The target was ferrous iron transport protein A from Psychromonas.

Target sequence: MFLSDLKVGDSAYIINMSNMDVAIRKKLLNLGFLPNAKVDLLCVAPLGDPLAVVCANNRIALRKSLAQFILVKAEK

Starting minibinder: SVNVFEVHKSEARRLARRLRRLPRKHLRKFRRAEREGDKREAKRNEKILAFIGIQMIAAKAALEDGFMRVLYVS

Folding the sequences together gives this model.
């Protein structure tokens, strides 16, 4: 599944971002979006975009257009 | 780029009040632009809606947690 599919209040582990634009992927890697990193979906904006997540102790707002390229495994 | 947004609890209510009606206006403009095939106007309003959403997220978190720093990756 992708990070854009995660529900508010749930967590997932990053698998990869291999289909994401290289420059943006490098920025996210530097913020701690690494393989097996845990990502928590805290909330979404009222219109469904952007998403607010916690990863590696950073609170990050991501557009849905980016989150759809982040492959994750749901924690359940 | 990575942009930092910080909202303290003392500012959060005022910000939330100011942002309450803006999403409706720009959503209406976005939907109209899509129906009319105006890609430039649709993209403009989509960007505005995203920016409003980031500020609303930061304001909501500040009200609940007292202080919030949000990093916007673009």
């Amino acid at each position: 599944m992708f990070l854009s599919d995660l529900k508010v209040g749930d967590s997932a582990y990053i698998i990869n971002m291999s289909n994401m634009d290289v420059a943006i992927r490098k920025k996210l890697l530097n913020l701690g979006f690494l393989p097996n990193a845990k990502v928590d979906l805290l909330c979404v904006a009222p219109l469904g975009d952007p998403l607010a997540v916690v990863c590696a102790n950073n609170r990050i707002a991501l557009r849905k257009s980016l989150a759809q390229f982040i492959l994750v495994k749901a924690e359940k | 780029s990575v942009n930092v947004f910080e909202v303290h609890k003392s500012e959060a209510r005022r910000l939330a009040r100011r942002l309450r009606r803006l999403p409706r206006k720009h959503l209406r403009k976005f939907r109209r632009a899509e129906r009319e095939g105006d890609k430039r106007e649709a993209k403009r309003n989509e960007k505005i809606l995203a920016f409003i959403g980031i500020q609303m997220i930061a304001a909501k978190a500040a009200l609940e947690d007292g202080f919030m720093r949000v990093l916007y990756v673009s």

All structures and binding changes described here came from computational prediction, and none was measured.

## Round 1: positions 46 and 72

Glu46Val + Tyr72Ile scored below the starting design, which remained the parent sequence. Glu46, in the binder's second helix, had formed a salt bridge with target Arg63 while lying near the like-charged Asp49. Tyr72, in its second strand, had rested against target Ala61 and Arg63. The variant could not be placed reliably on the target, and neither replacement could be blamed alone.

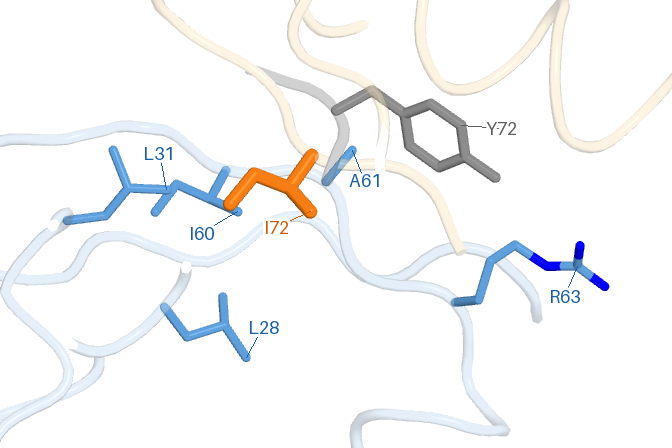
Tyr72Ile is shown near target Ala61 and Arg63, with the old side chain gray, the new one orange and target residues blue. These views use one predicted model apiece and draw its polar contacts as dashes; a bond that most other predictions lack is treated as absent in the text.

## Round 2: position 23

Pro23Phe had a large positive predicted effect and was kept. Proline, in the first helix, had only grazed target Leu47, whereas phenylalanine lay against both Pro46 and Leu47. The larger ring probably buried more of this nonpolar loop.

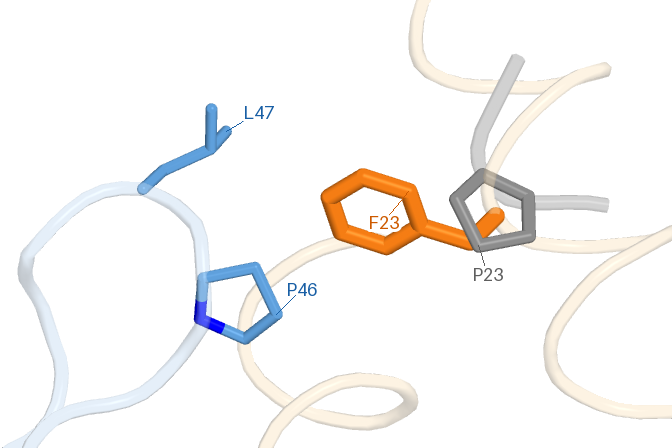
Pro23Phe is shown beside target Pro46 and Leu47, with the old binder superimposed on the new pose.

## Round 3: positions 50 and 57

Ala50Gln + Ile57Val scored far below the parent sequence and was dropped. In the second helix, Ala50 had touched target Pro50, and Ile57 had covered target Cys43, Ala45 and Ala52. Glutamine may have crowded its site or valine underfilled its own, but no dependable arrangement of the complex emerged to show this.

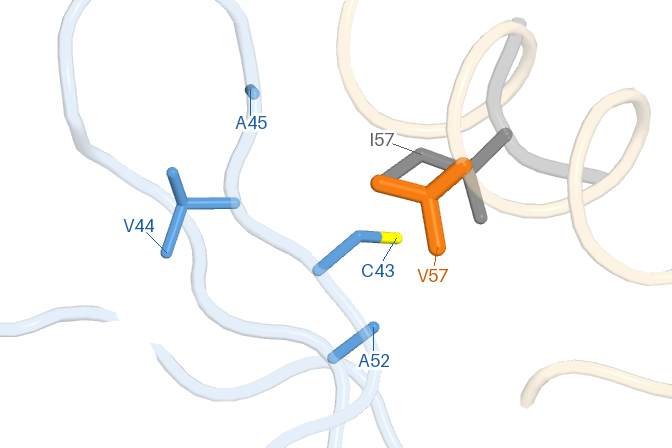
Ile57Val is shown with target Cys43, Val44, Ala45 and Ala52.

## Round 4: position 71

Leu71Ile was predicted to stabilize the complex and was carried forward. This second-strand residue kept its backbone hydrogen bonds to target Arg59 and Ala61, while its packing shifted from Asn58 and Ile60 to Leu31. Binder Val2 also met target Lys27. The new packing, or isoleucine's preference for strands, may have given it an edge over leucine.

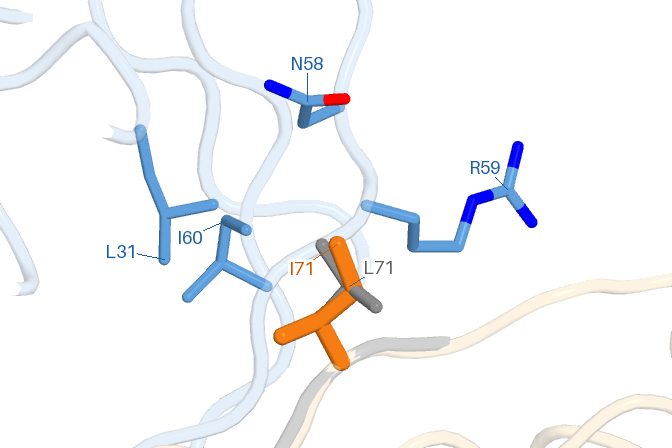
Leu71Ile is shown among target Leu31, Asn58, Arg59 and Ile60.

## Round 5: position 72

For Tyr72Ile alone, the predicted effect was strongly negative, so tyrosine stayed. Its ring had spanned target Pro50, Ala61, Leu62 and Arg63, but isoleucine scarcely reached Ala61. A short, branched side chain apparently could not substitute for a broad aromatic face.

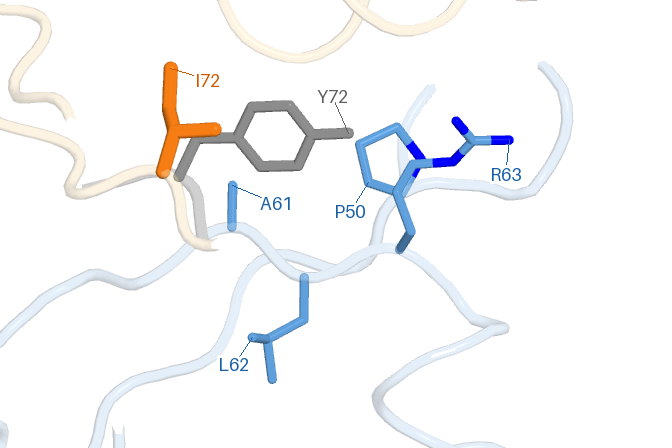
Tyr72Ile is shown against target Pro50, Ala61, Leu62 and Arg63.

## Round 6: position 54

Ile54Glu was predicted to destabilize the complex greatly and was rejected. Isoleucine had reached from the second helix to target Pro50 and Ala61. The variant's position on the target was uncertain, but burying a charge against these nonpolar residues would probably be costly.

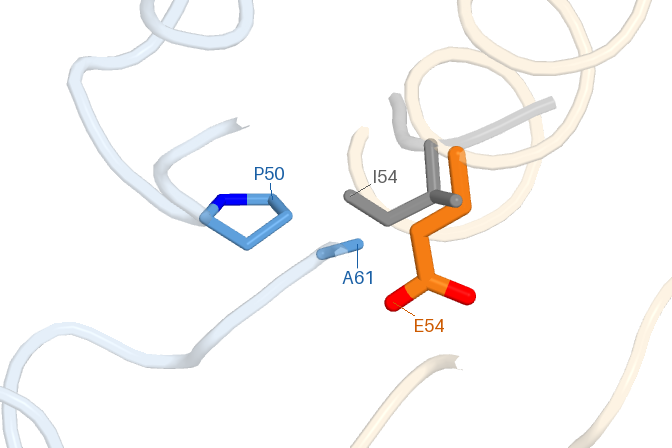
Ile54Glu is shown near target Pro50 and Ala61.

## Round 7: position 57

Ile57Ser scored far below the parent sequence and was discarded. Where isoleucine had covered target Cys43, Ala45 and Ala52, serine merely brushed Cys43. Binder Phe23, Met56 and Tyr72 also lost contacts, suggesting that nonpolar bulk here helped seat the surrounding interface.

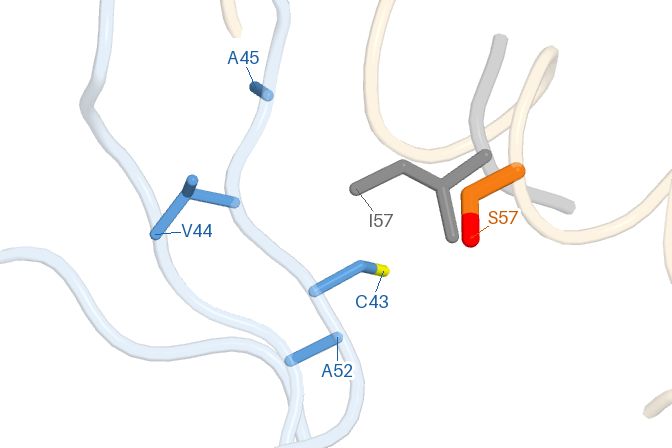
Ile57Ser is shown with target Cys43, Val44, Ala45 and Ala52.

## Round 8: positions 23 and 50

The predicted effect of Phe23Tyr + Ala50Ile was negative, and neither was kept. Tyr23 stayed against target Pro46 but traded packing with Leu47 for a hydrogen bond to its backbone. Ile50 added target Asp49 to alanine's contacts with Pro50 and Arg63, while binder Ile54 lost its packing. Extra bulk may have displaced the helix, although the tyrosine could also have been responsible.

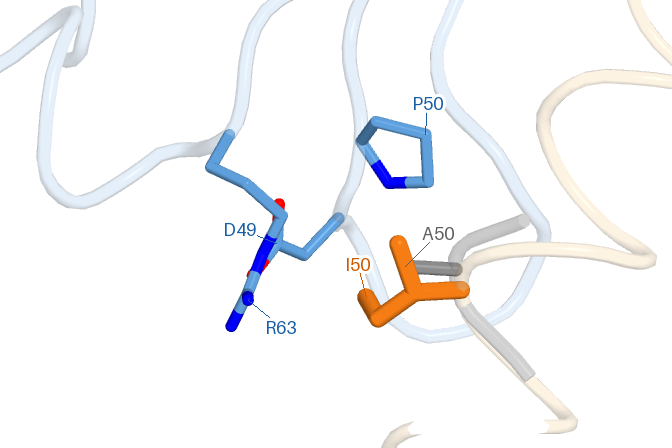
Ala50Ile is shown beside target Asp49, Pro50 and Arg63.

## Round 9: positions 61 and 71

Ala61Phe + Ile71Ser scored above the parent sequence and succeeded it. The binder's Ala61, in the second helix, had hardly reached target Arg59, while phenylalanine settled against Leu42 and Cys43. Ser71 gave up target Leu31 but preserved the backbone hydrogen bonds. The new nonpolar contact plausibly outweighed that loss, though this round did not separate the replacements.

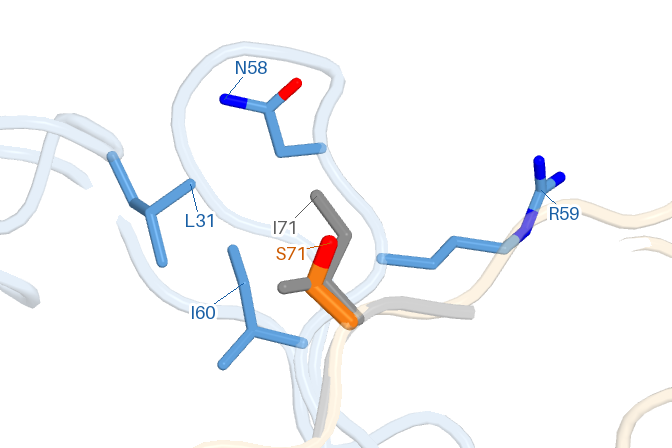
Ile71Ser is shown among target Leu31, Asn58, Arg59 and Ile60.

## Round 10: positions 47 and 54

Lys47Asp + Ile54Ala was predicted to stabilize the complex, and both were retained. Lys47, in the second helix, had lacked a steady partner. Aspartate formed a salt bridge with target Arg63, as binder Glu46 lost its own. Ala54 only skimmed target Pro50 and Ala61, so isoleucine's bulk seemed dispensable here. Charge pairing was a plausible but unisolated source of the gain.

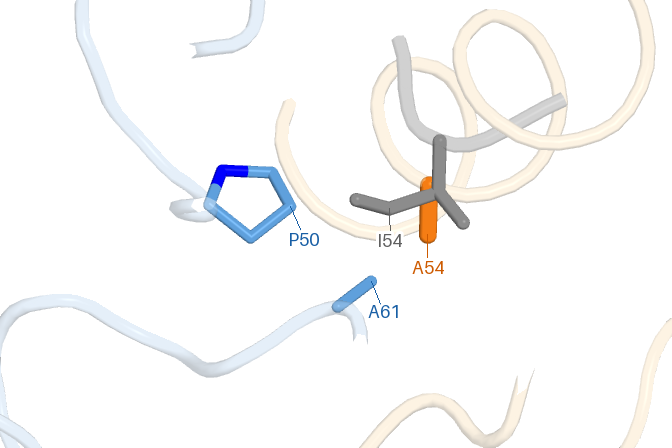
Ile54Ala is shown near target Pro50 and Ala61.

## Round 11: position 71

Ser71Ile scored about level with the parent sequence, so serine stayed. Isoleucine added contacts with target Leu31 and Asn58 to the same backbone hydrogen bonds, without evident benefit. This reversal pointed to Phe61 as the likelier source of the gain in round 9.

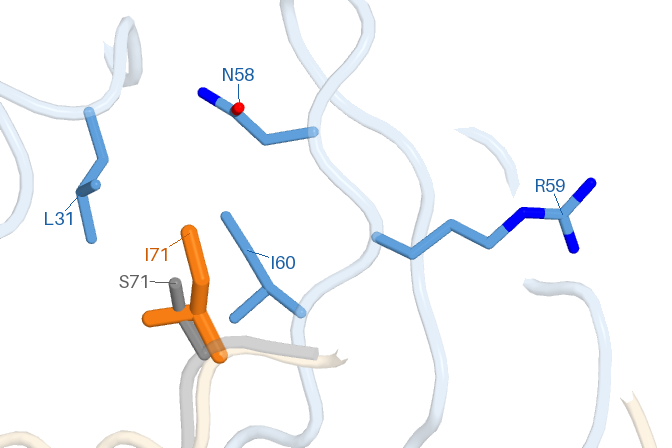
Ser71Ile is shown with target Leu31, Asn58, Arg59 and Ile60.

## Round 12: positions 50 and 72

Ala50Asn + Tyr72Met had a large negative predicted effect and was set aside. Alanine had touched target Arg63, whereas asparagine also hydrogen-bonded to it and reached Asp49 and Pro50. Met72 held target Ala61 and Arg63 but lost Pro50. Either losing the ring or crowding position 50 could have outweighed the added contacts.

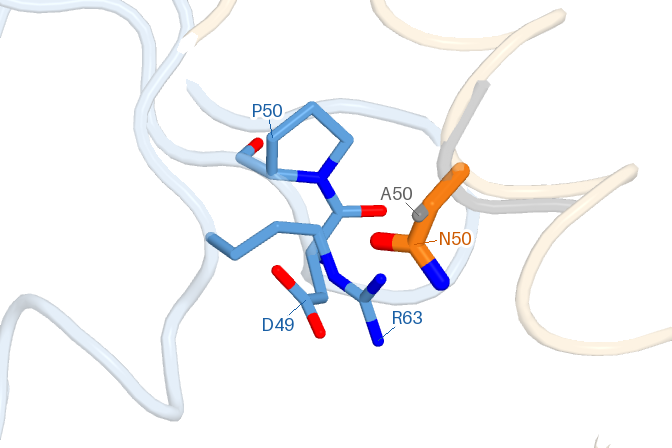
Ala50Asn is shown beside target Asp49, Pro50 and Arg63.

## Round 13: positions 24 and 71

Arg24Lys + Ser71Thr left the prediction essentially unchanged and was not adopted. Neither residue at position 24, in the first helix, engaged the target steadily. Threonine added contact with target Leu31 and kept the backbone hydrogen bonds, again suggesting that this extra packing mattered little.

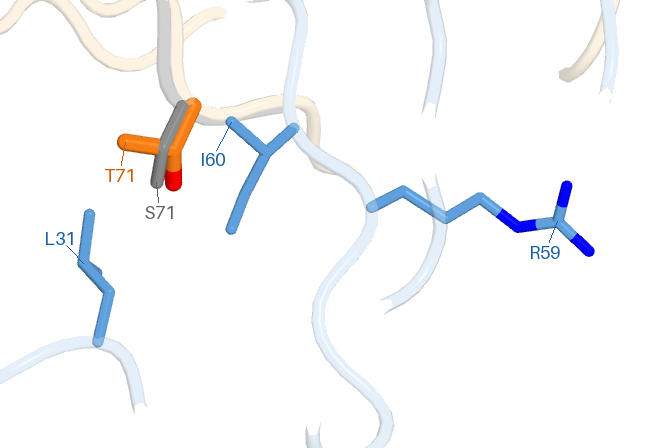
Ser71Thr is shown near target Leu31, Arg59 and Ile60.

## Round 14: positions 61 and 72

The predicted effect of Phe61Ile + Tyr72Phe was roughly neutral, and the parent sequence stood. Phe72 matched tyrosine's contacts with target Pro50, Ala61 and Arg63, implying that the ring mattered more than the hydroxyl. Binder Ile61 lost target Leu42, Cys43 and Ala52 and only grazed Arg59. Binder Ile57 regained Cys43, but the contacts did not fully explain this tolerance.

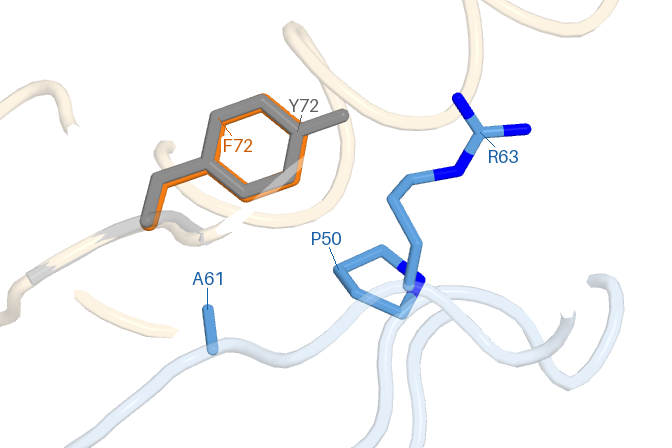
Tyr72Phe is shown against target Pro50, Ala61 and Arg63.

## Round 15: position 1

Ser1Ala scored on a par with the parent sequence and was not kept. At the start of the first strand, serine had lightly touched target Lys27, and alanine brushed Ile24 as well. Such glancing contacts probably contributed little.

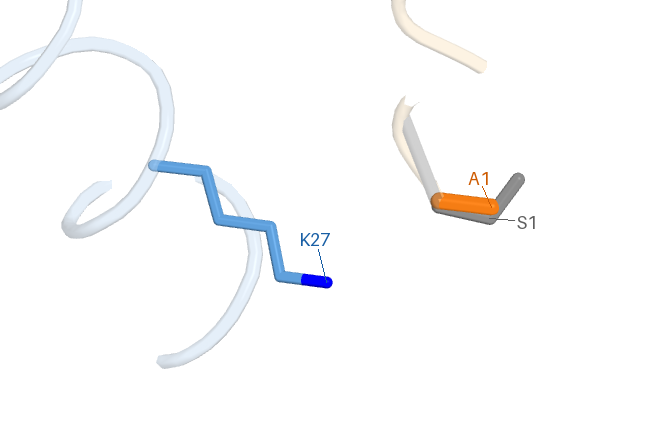
Ser1Ala is shown beside target Lys27.

## Round 16: position 68

Met68Ala had a positive predicted effect and was accepted. Methionine, in the second strand, had lain against target Arg59, which alanine scarcely reached. Reduced contact did not itself explain the gain. The smaller residue may have left Arg59 more room to pair with binder Asp65, its salt-bridge partner in the resulting complex.

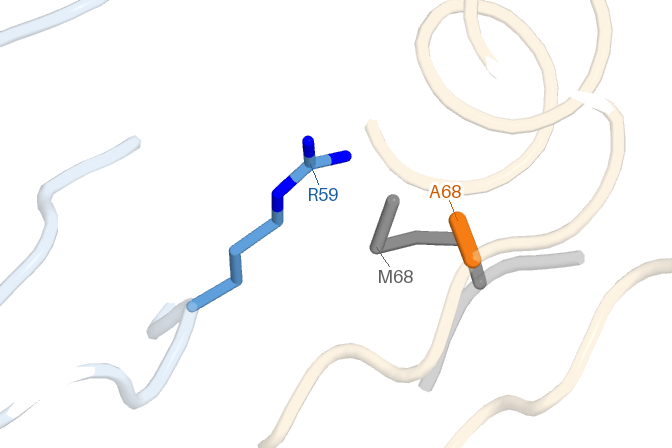
Met68Ala is shown beside target Arg59.

## The resulting design

The best design came from round 16 and scored far above the start. It carried Pro23Phe + Lys47Asp + Ile54Ala + Ala61Phe + Met68Ala + Leu71Ser, and its interface was predicted with confidence.

Final sequence: SVNVFEVHKSEARRLARRLRRLFRKHLRKFRRAEREGDKREAKRNEDILAFIGAQMIAAKFALEDGFARVSYVS

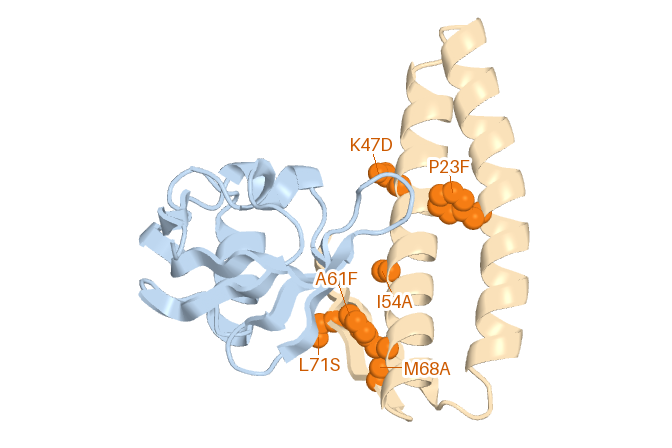
The whole final complex is shown with the target pale blue, the binder pale orange and side chains that differ from the start as orange spheres.

The predictions favored a binder that paired its second strand, through the backbone of residues 71 and 73, with target Arg59, Ala61 and Arg63, and surrounded that pairing with nonpolar packing. The clearest preferences were phenylalanine at 23 against target Pro46 and Leu47, isoleucine at 57 over target Ala45 and Ala52, and an aromatic ring at 72. Less direct evidence supported a large nonpolar residue at binder position 61 and aspartate at 47, opposite target Arg63. Alanine was preferred to methionine at 68, while serine, threonine and isoleucine served about equally at 71.

The predictions disfavored glutamate at 54, serine at 57 and loss of the ring at 72. Every variant that enlarged binder Ala50 also scored lower, although each carried a second replacement, so keeping that position small was the cautious choice.